Shaping a nanobody against an EexN family lipoprotein

The surface this nanobody covers is largely helical, a stretch of alanines and other nonpolar side chains bordered by charged ones. It belongs to an EexN family lipoprotein from Pectobacterium. The structures and binding effects we discuss are all computed, and it would take experiments to confirm them.

Here is the target: MKLIPILLLTLSLPVLAEETKDIDWYKQHDKERRALIEQCKKDQQLRITTECRTAMAVEAEIVALGK

And here is the starting nanobody: QVQLQESGGGLVQPGGSLRLSCIASGRTFGIDFEGWFRQVPGKERTFVSGIDRSDDSTYYVNSVKGRFTISRDRAKNTVYLQMNSLKPEDTAVYYCAAISFDQRRVYWGQGTQVTVSS

This is the structural model for those sequences.
């Protein structure tokens, strides 16, 4: 009796947590990204949010790499 | 205006550690963000990690989270990248960058080679 060896490649579904604005969104929305960054500079509680961290990292990459 | 000098690169075995340093000299006013980028020959330079100059908040790409730690010594005007659990895919030239968001400018160091190989 030969069982087919099923290699279970667990295709991890992307964890679509509550990120409605991801890296690609901020790359495509310059005005919104830069406006958020100005708010992040002024509000320490906002600065630690995922939104601010993502926007800051995207802005750094765009400025540095000329995108 | 600002000049950056990287050091600390080298050859290391998989699982090993290296610490990169980036010393800044010259004018730093207007710089918002300092970071590390890396480049594999034939590919574009990519972001690795960064630190906000105002509050030392840190940023990492997913592939290095938990393995790399960026930090800063304000008195020495130096940014560090502690790289642990190194993998062959970490092999690249690592560049330090100083970035002004308002001026839309970047200043680069010369690069330091990191090679992770058996």
């Amino acid at each position: 009796m030969k069982l087919i060896p099923i290699l279970l490649l667990t295709l991890s579904l992307p964890v679509l947590a509550e990120e409605t604005k991801d890296i690609d969104w901020y790359k495509q929305h310059d005005k919104e990204r830069r406006a958020l960054i100005e708010q992040c500079k002024k509000d320490q509680q906002l600065r630690i949010t995922t939104e601010c961290r993502t926007a800051m990292a995207v802005e750094a990459e765009i400025v540095a790499l000329g995108k | 205006q600002v000049q950056l000098q990287e050091s600390g690169g080298g050859l290391v075995q998989p699982g090993g550690s290296l610490r990169l340093s980036c010393i800044a000299s010259g004018r730093t006013f207007g710089i918002d963000f300092e970071g590390w980028f890396r480049q594999v020959p034939g590919k574009e330079r990519t972001f690795v990690s960064g630190i906000d100059r105002s509050d030392d908040s840190t940023y990492y790409v997913n592939s290095v989270k938990g393995r790399f730690t960026i930090s800063r010594d304000r008195a020495k005007n130096t940014v560090y990248l502690q790289m642990n659990s190194l993998k062959p895919e970490d092999t690249a030239v690592y560049y330090c960058a100083a970035i002004s968001f308002d001026q839309r400018r970047v200043y680069w160091g010369q690069g330091t080679q990191v090679t992770v190989s058996s």

Numbering runs sequentially along each chain, without an antibody numbering scheme. Substitutions are always in the nanobody, and each variant is made from and compared with the reference, our best design so far.

At the outset, the nanobody's framework residues F37 and W108 cover target A64 and L65. CDR3 lies across the neighbouring helical surface, while CDR2 meets target R47, R53 and M56.

1. We begin in CDR3 with R104P, and predicted affinity is essentially unchanged. The arginine forms a salt bridge with target E59 but also sits near the like charges of R33 and R34. Proline gives up both the attraction and the repulsion and rests against target V63, perhaps an even trade. We keep the starting design.

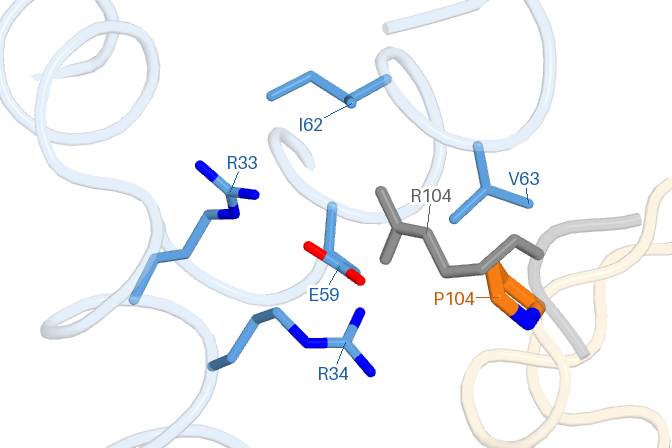
R104P near target R33, R34, E59 and V63, with the old side chain in gray, the new one in orange and target residues in blue. Only one of the repeated predictions is pictured each time, with dashes for its possible hydrogen bonds; some don't hold up in repeat predictions, and the text doesn't count them.

2. With R104H, predicted affinity is lower. Histidine also trades the E59 bridge for contact with target V63, and over in CDR2, D52 loses its salt bridge to target R47. That distant loss may be part of the cost.

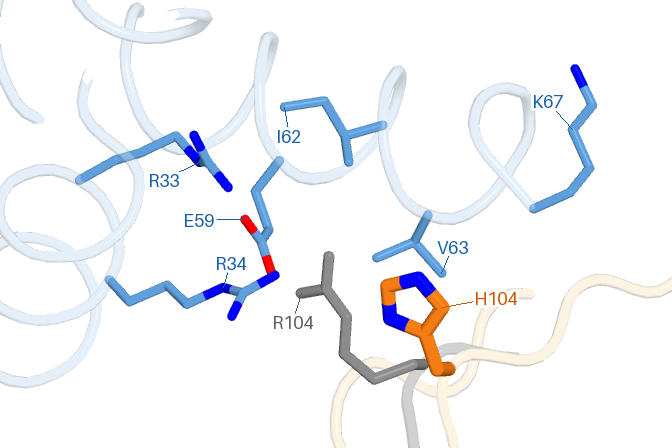
R104H beside target R33, R34, E59 and V63.

3. R104S gives lower predicted affinity. The small serine only grazes target V63, and the bridge from D52 to target R47 again disappears. Nanobody D102 escapes the like charge of target E38, but that relief is apparently not enough.

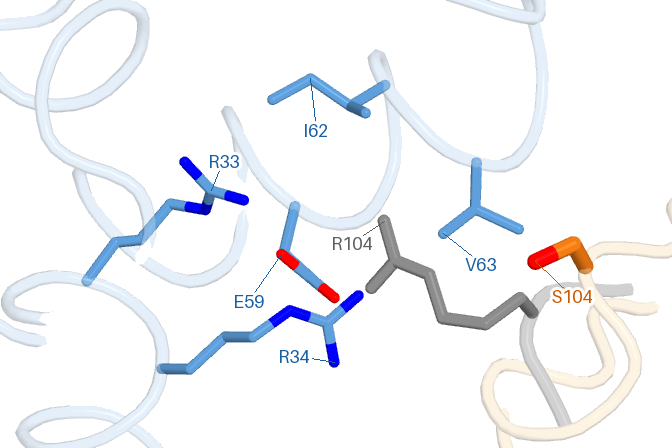
R104S with target R33, R34, E59 and V63.

4. Next comes Y59L/S100R, for which predicted affinity is lower. In CDR2, leucine keeps tyrosine's contacts with target R53 and M56, while in CDR3 arginine, like serine, hardly reaches V63. Elsewhere, F37, I99 and F101 lose hold of target L65, A64 and M56, respectively. Looser packing is a plausible cause, though we cannot assign it to either substitution.

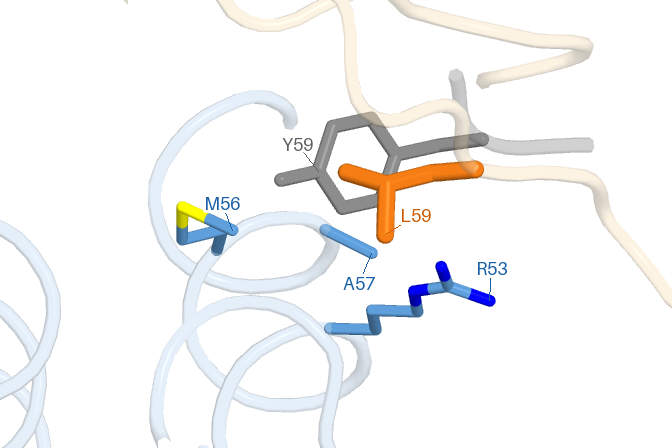
Y59L beside target R53, M56 and A57.

5. For I99V, in CDR3, predicted affinity is higher. Isoleucine touches target A60, V63 and A64, whereas valine, one carbon smaller, keeps clear contact with V63. Nanobody F33 now reaches target A57, framework F47 meets E61, and Y59 moves from R53 and M56 to A57. The smaller side chain may let the nanobody settle differently against the helix. This becomes our reference.

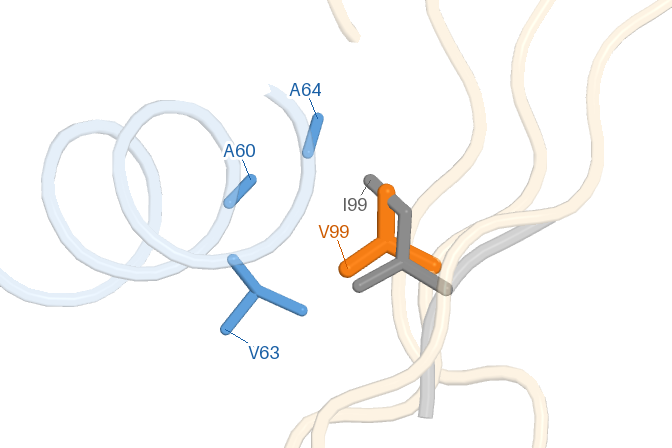
I99V facing target A60, V63 and A64.

6. Now R104L, and predicted affinity is much lower. Leucine cannot make the salt bridge to target E59, but the model finds no reliable placement for this variant, so we have no contacts to explain the size of the drop.

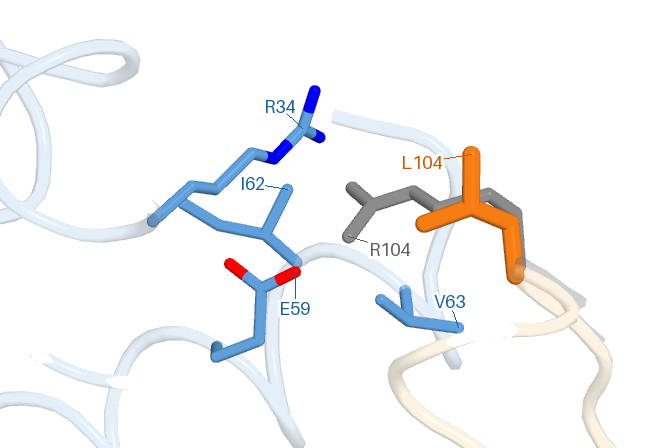
R104L with target R34, E59, I62 and V63.

7. Moving to CDR1 with D32S, we find lower predicted affinity. In the reference, the aspartate pairs with target K41; serine, short and neutral, makes no lasting contact. The lost charge pair may outweigh the new contacts from Y59 to target R53 and from R104 to V63.

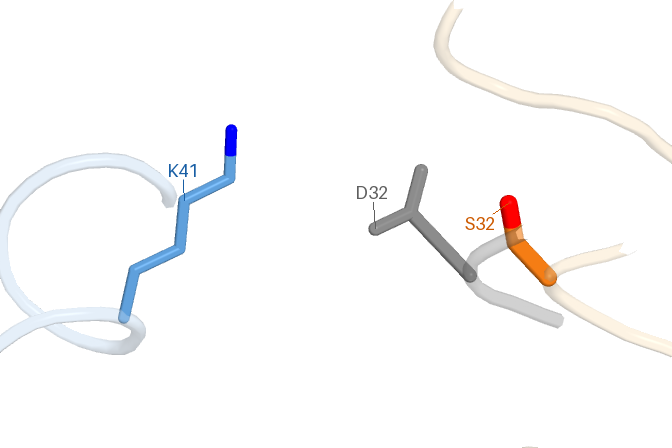
D32S opposite target K41.

8. Y59F/R104N yields lower predicted affinity. Phenylalanine retains target A57 and adds R53, but asparagine abandons the E59 bridge and merely brushes V63. The pairing of D32 with target K41 goes too. The lost bridges could be responsible, but the pair does not tell us whether the tyrosine hydroxyl matters.

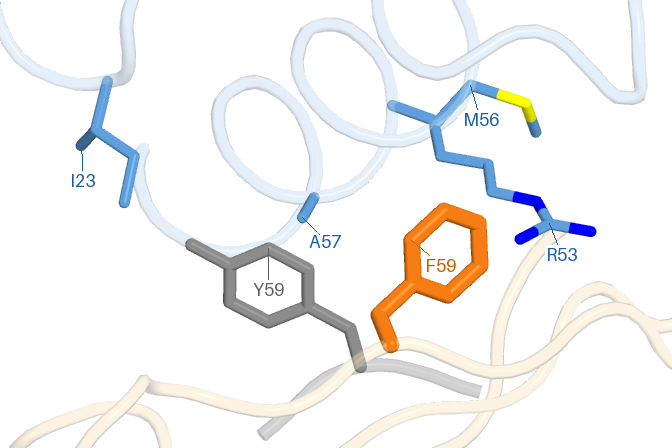
Y59F among target I23, R53, M56 and A57.

9. We try R104H on the reference that carries V99, and predicted affinity is lower. Histidine again leans on target V63 in place of bridging to E59, this time with no loss elsewhere. So the distant bridge broken in variant 2 is probably not the whole explanation.

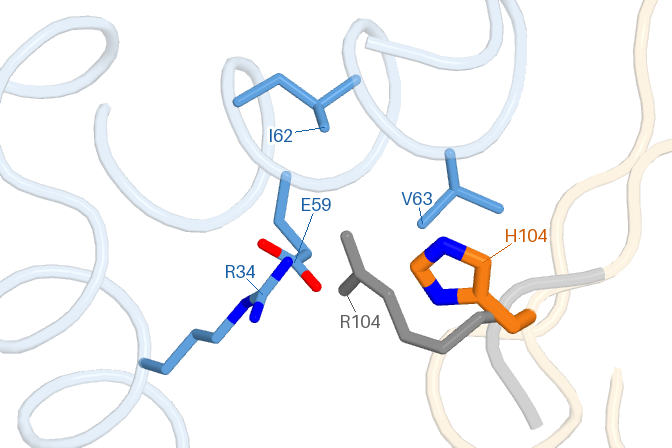
R104H alongside target R34, E59, I62 and V63.

10. With F101E, in CDR3, predicted affinity is far lower. The phenyl ring spans target I37, M56, E59 and A60. Glutamate gains a hydrogen bond to the A60 backbone but loses I37 and M56, and nanobody D32 parts from target K41. A carboxylate seems poorly suited to a largely nonpolar patch with an acidic neighbour.

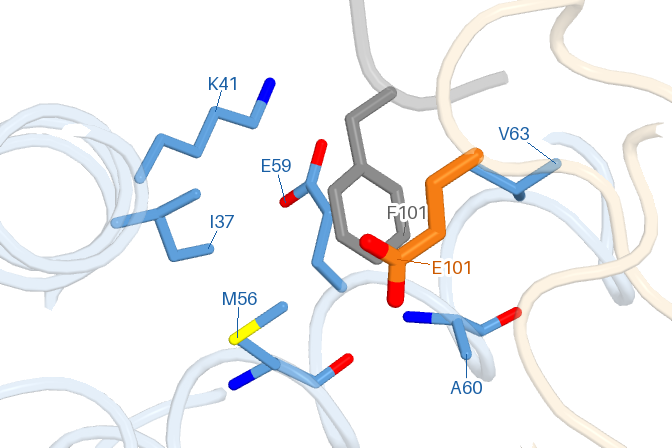
F101E amid target I37, M56, E59 and A60.

11. D32Q/Y59D gives much lower predicted affinity. Glutamine scarcely touches target K41, so that salt bridge is gone. Aspartate still meets target A57, but offers its methyl group a charge where there was an aromatic ring. Both changes could hurt, and we cannot divide the cost.

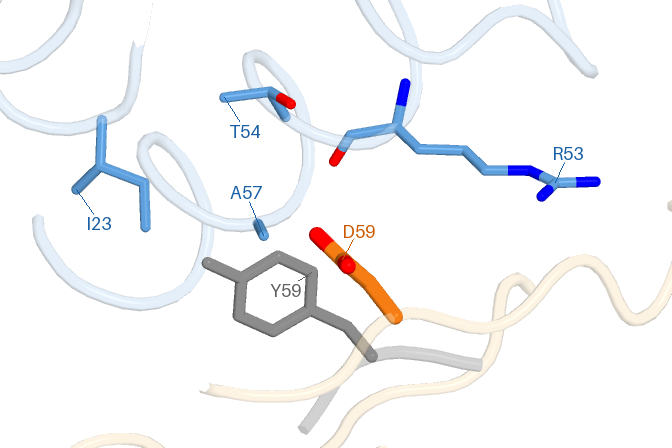
Y59D near target I23, R53, T54 and A57.

12. For Y59L/R104Q, predicted affinity is far lower. Locally, leucine touches target R53, M56 and A57, and glutamine hydrogen bonds to R34 and E59. But the E59 salt bridge is lost, along with the contacts from F33 to target A57 and from F47 to E61. Those two arrived with I99V, so this pair may undo that seating.

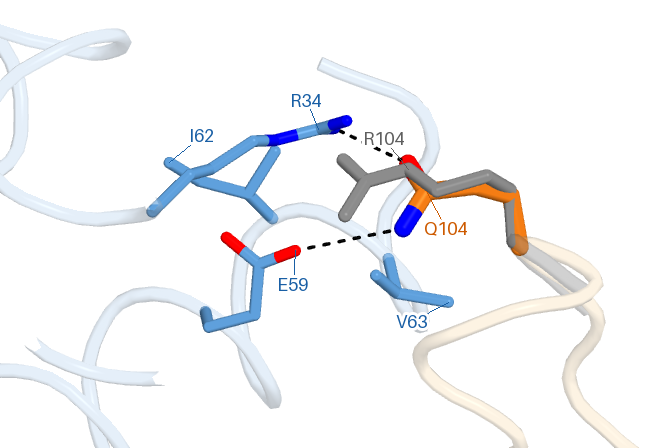
R104Q beside target R34, E59, I62 and V63.

13. In CDR1 we make F33Y, and predicted affinity is much higher. The ring keeps target A57 and A60 and now reaches M56, while nanobody Y59 gains target R53 and T54. No hydrogen bond appears for the added hydroxyl, so fuller packing is the likelier explanation. Notice that D32 loses its bridge to target K41, which suggests that this pairing is dispensable. We carry Y33 forward with V99.

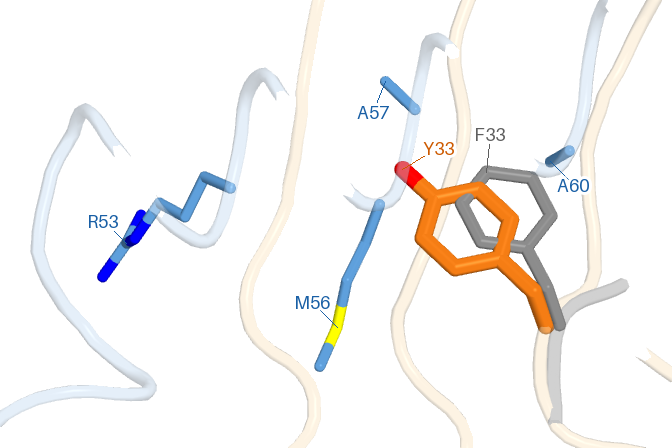
F33Y facing target R53, M56, A57 and A60.

14. D52P/D55T, in CDR2, leaves predicted affinity about the same. Proline exchanges the salt bridge with target R47 for contact with M56, and threonine stays against R47 as aspartate did. Nanobody S57 gains a hydrogen bond to the R47 backbone, while S54 loses its bond to R47 and D102 its bridge to K41. Gains and losses seem to balance, and the reference stands.

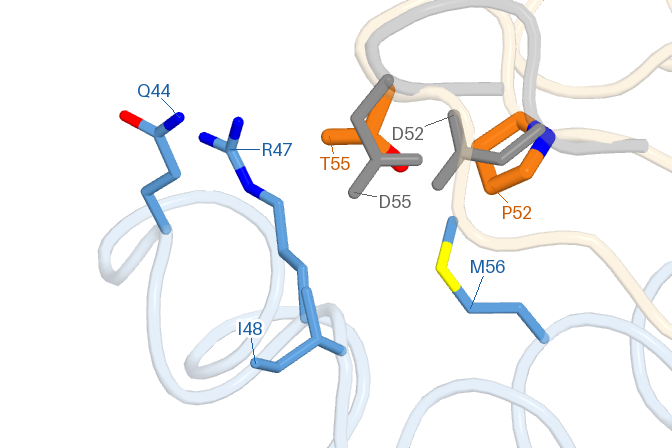
D52P/D55T around target Q44, R47, I48 and M56.

15. With F101L, predicted affinity is much lower. Leucine still meets target M56, E59 and A60 but, like glutamate, misses I37. Nanobody R45, F47 and D55 also lose contact with target L65, A57 and R47, respectively. Being nonpolar is apparently not enough here; the ring's breadth and reach seem to matter.

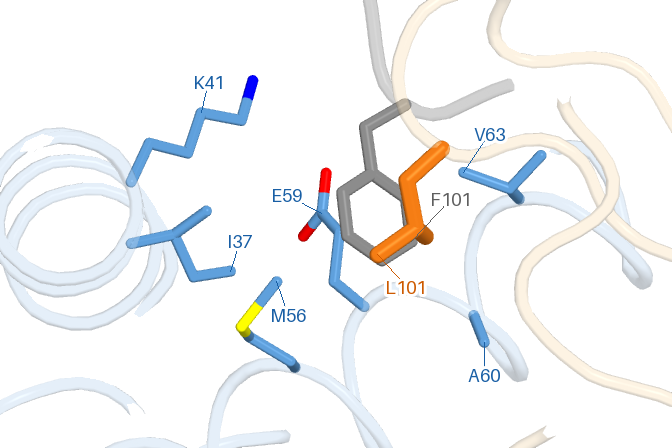
F101L amid target I37, M56, E59 and A60.

16. V99T makes no real difference to predicted affinity. Threonine has nearly valine's shape and keeps target V63, although its contact with A60 fades, as does that of framework R45 with target L65. Taken with I99V, this suggests that size counts for more than polarity here. We stay with valine.

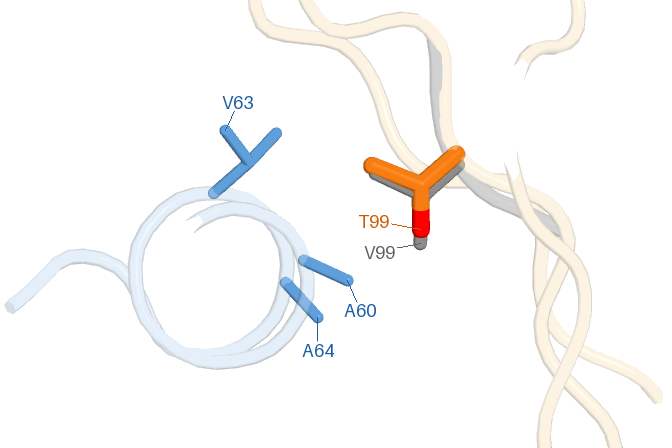
V99T facing target A60, V63 and A64.

17. For S54A/D55G, in CDR2, predicted affinity is higher. Alanine replaces serine's hydrogen bond to target R47 with packing, and glycine gives up aspartate's contact with that arginine. Meanwhile D52 gains target M56, D56 gains Q44 and D32 recovers its bridge to K41, though F37 loses E61. Glycine's flexibility may help the loop settle, but neither substitution is tested alone. Both join the reference.

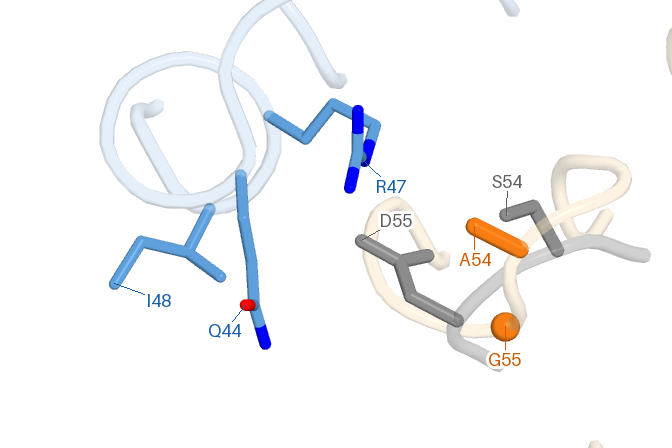
S54A/D55G near target Q44, R47 and I48.

18. With R105K/V106A, in CDR3, predicted affinity holds roughly level. Lysine skims target V63 just as arginine does, and alanine keeps valine's contact with A64. In CDR2, S57 rearranges its contacts with target R47 and R53, while A54 leaves R47. With the local contacts preserved, the pair seems to be tolerated, and we do not adopt it.

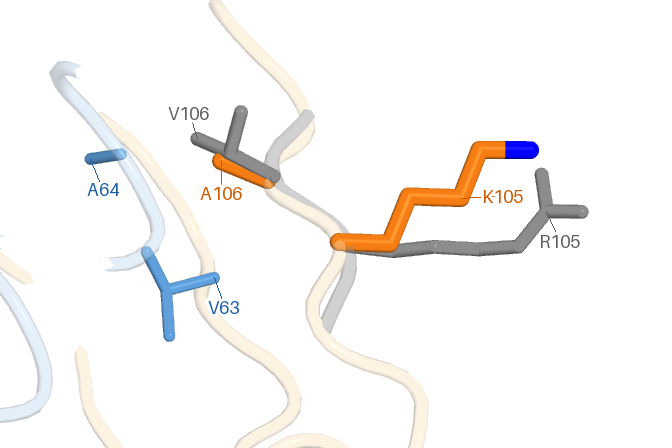
R105K/V106A beside target V63 and A64.

Our best design is therefore variant 17, which carries F33Y/S54A/D55G/I99V. Its predicted affinity is far higher than that of the start, and its interface is modelled with confidence.

Its sequence is: QVQLQESGGGLVQPGGSLRLSCIASGRTFGIDYEGWFRQVPGKERTFVSGIDRAGDSTYYVNSVKGRFTISRDRAKNTVYLQMNSLKPEDTAVYYCAAVSFDQRRVYWGQGTQVTVSS

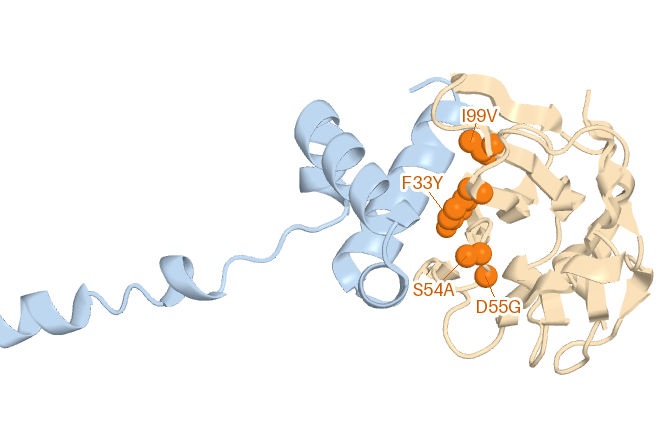
The whole final complex, with the target in pale blue, the nanobody in pale orange and the side chains that differ from the start as orange spheres.

So what does this target want? The predictions favor aromatic cover over the helical face around its M56, A57 and A60, with tyrosine at nanobody position 33 and phenylalanine at 101, where the ring also reaches target I37. Beside them, position 99 suits a compact branched residue, valine or threonine. Nanobody Y59 covers target I23, R53, T54 and A57; every variant replacing it has lower predicted affinity, though always with a second substitution. Framework F37, F47 and W108, never varied here, extend the cover toward target A64 and L65.

Around the edge, the predictions favor the small pair A54 and G55 in CDR2, where D52 and D56 pair with target R47. They favor keeping aspartate at 32, near target K41, and arginine at 104, opposite E59, where only proline proves its match, and only in the starting design. Above all, they advise against glutamate or leucine at 101 and leucine at 104.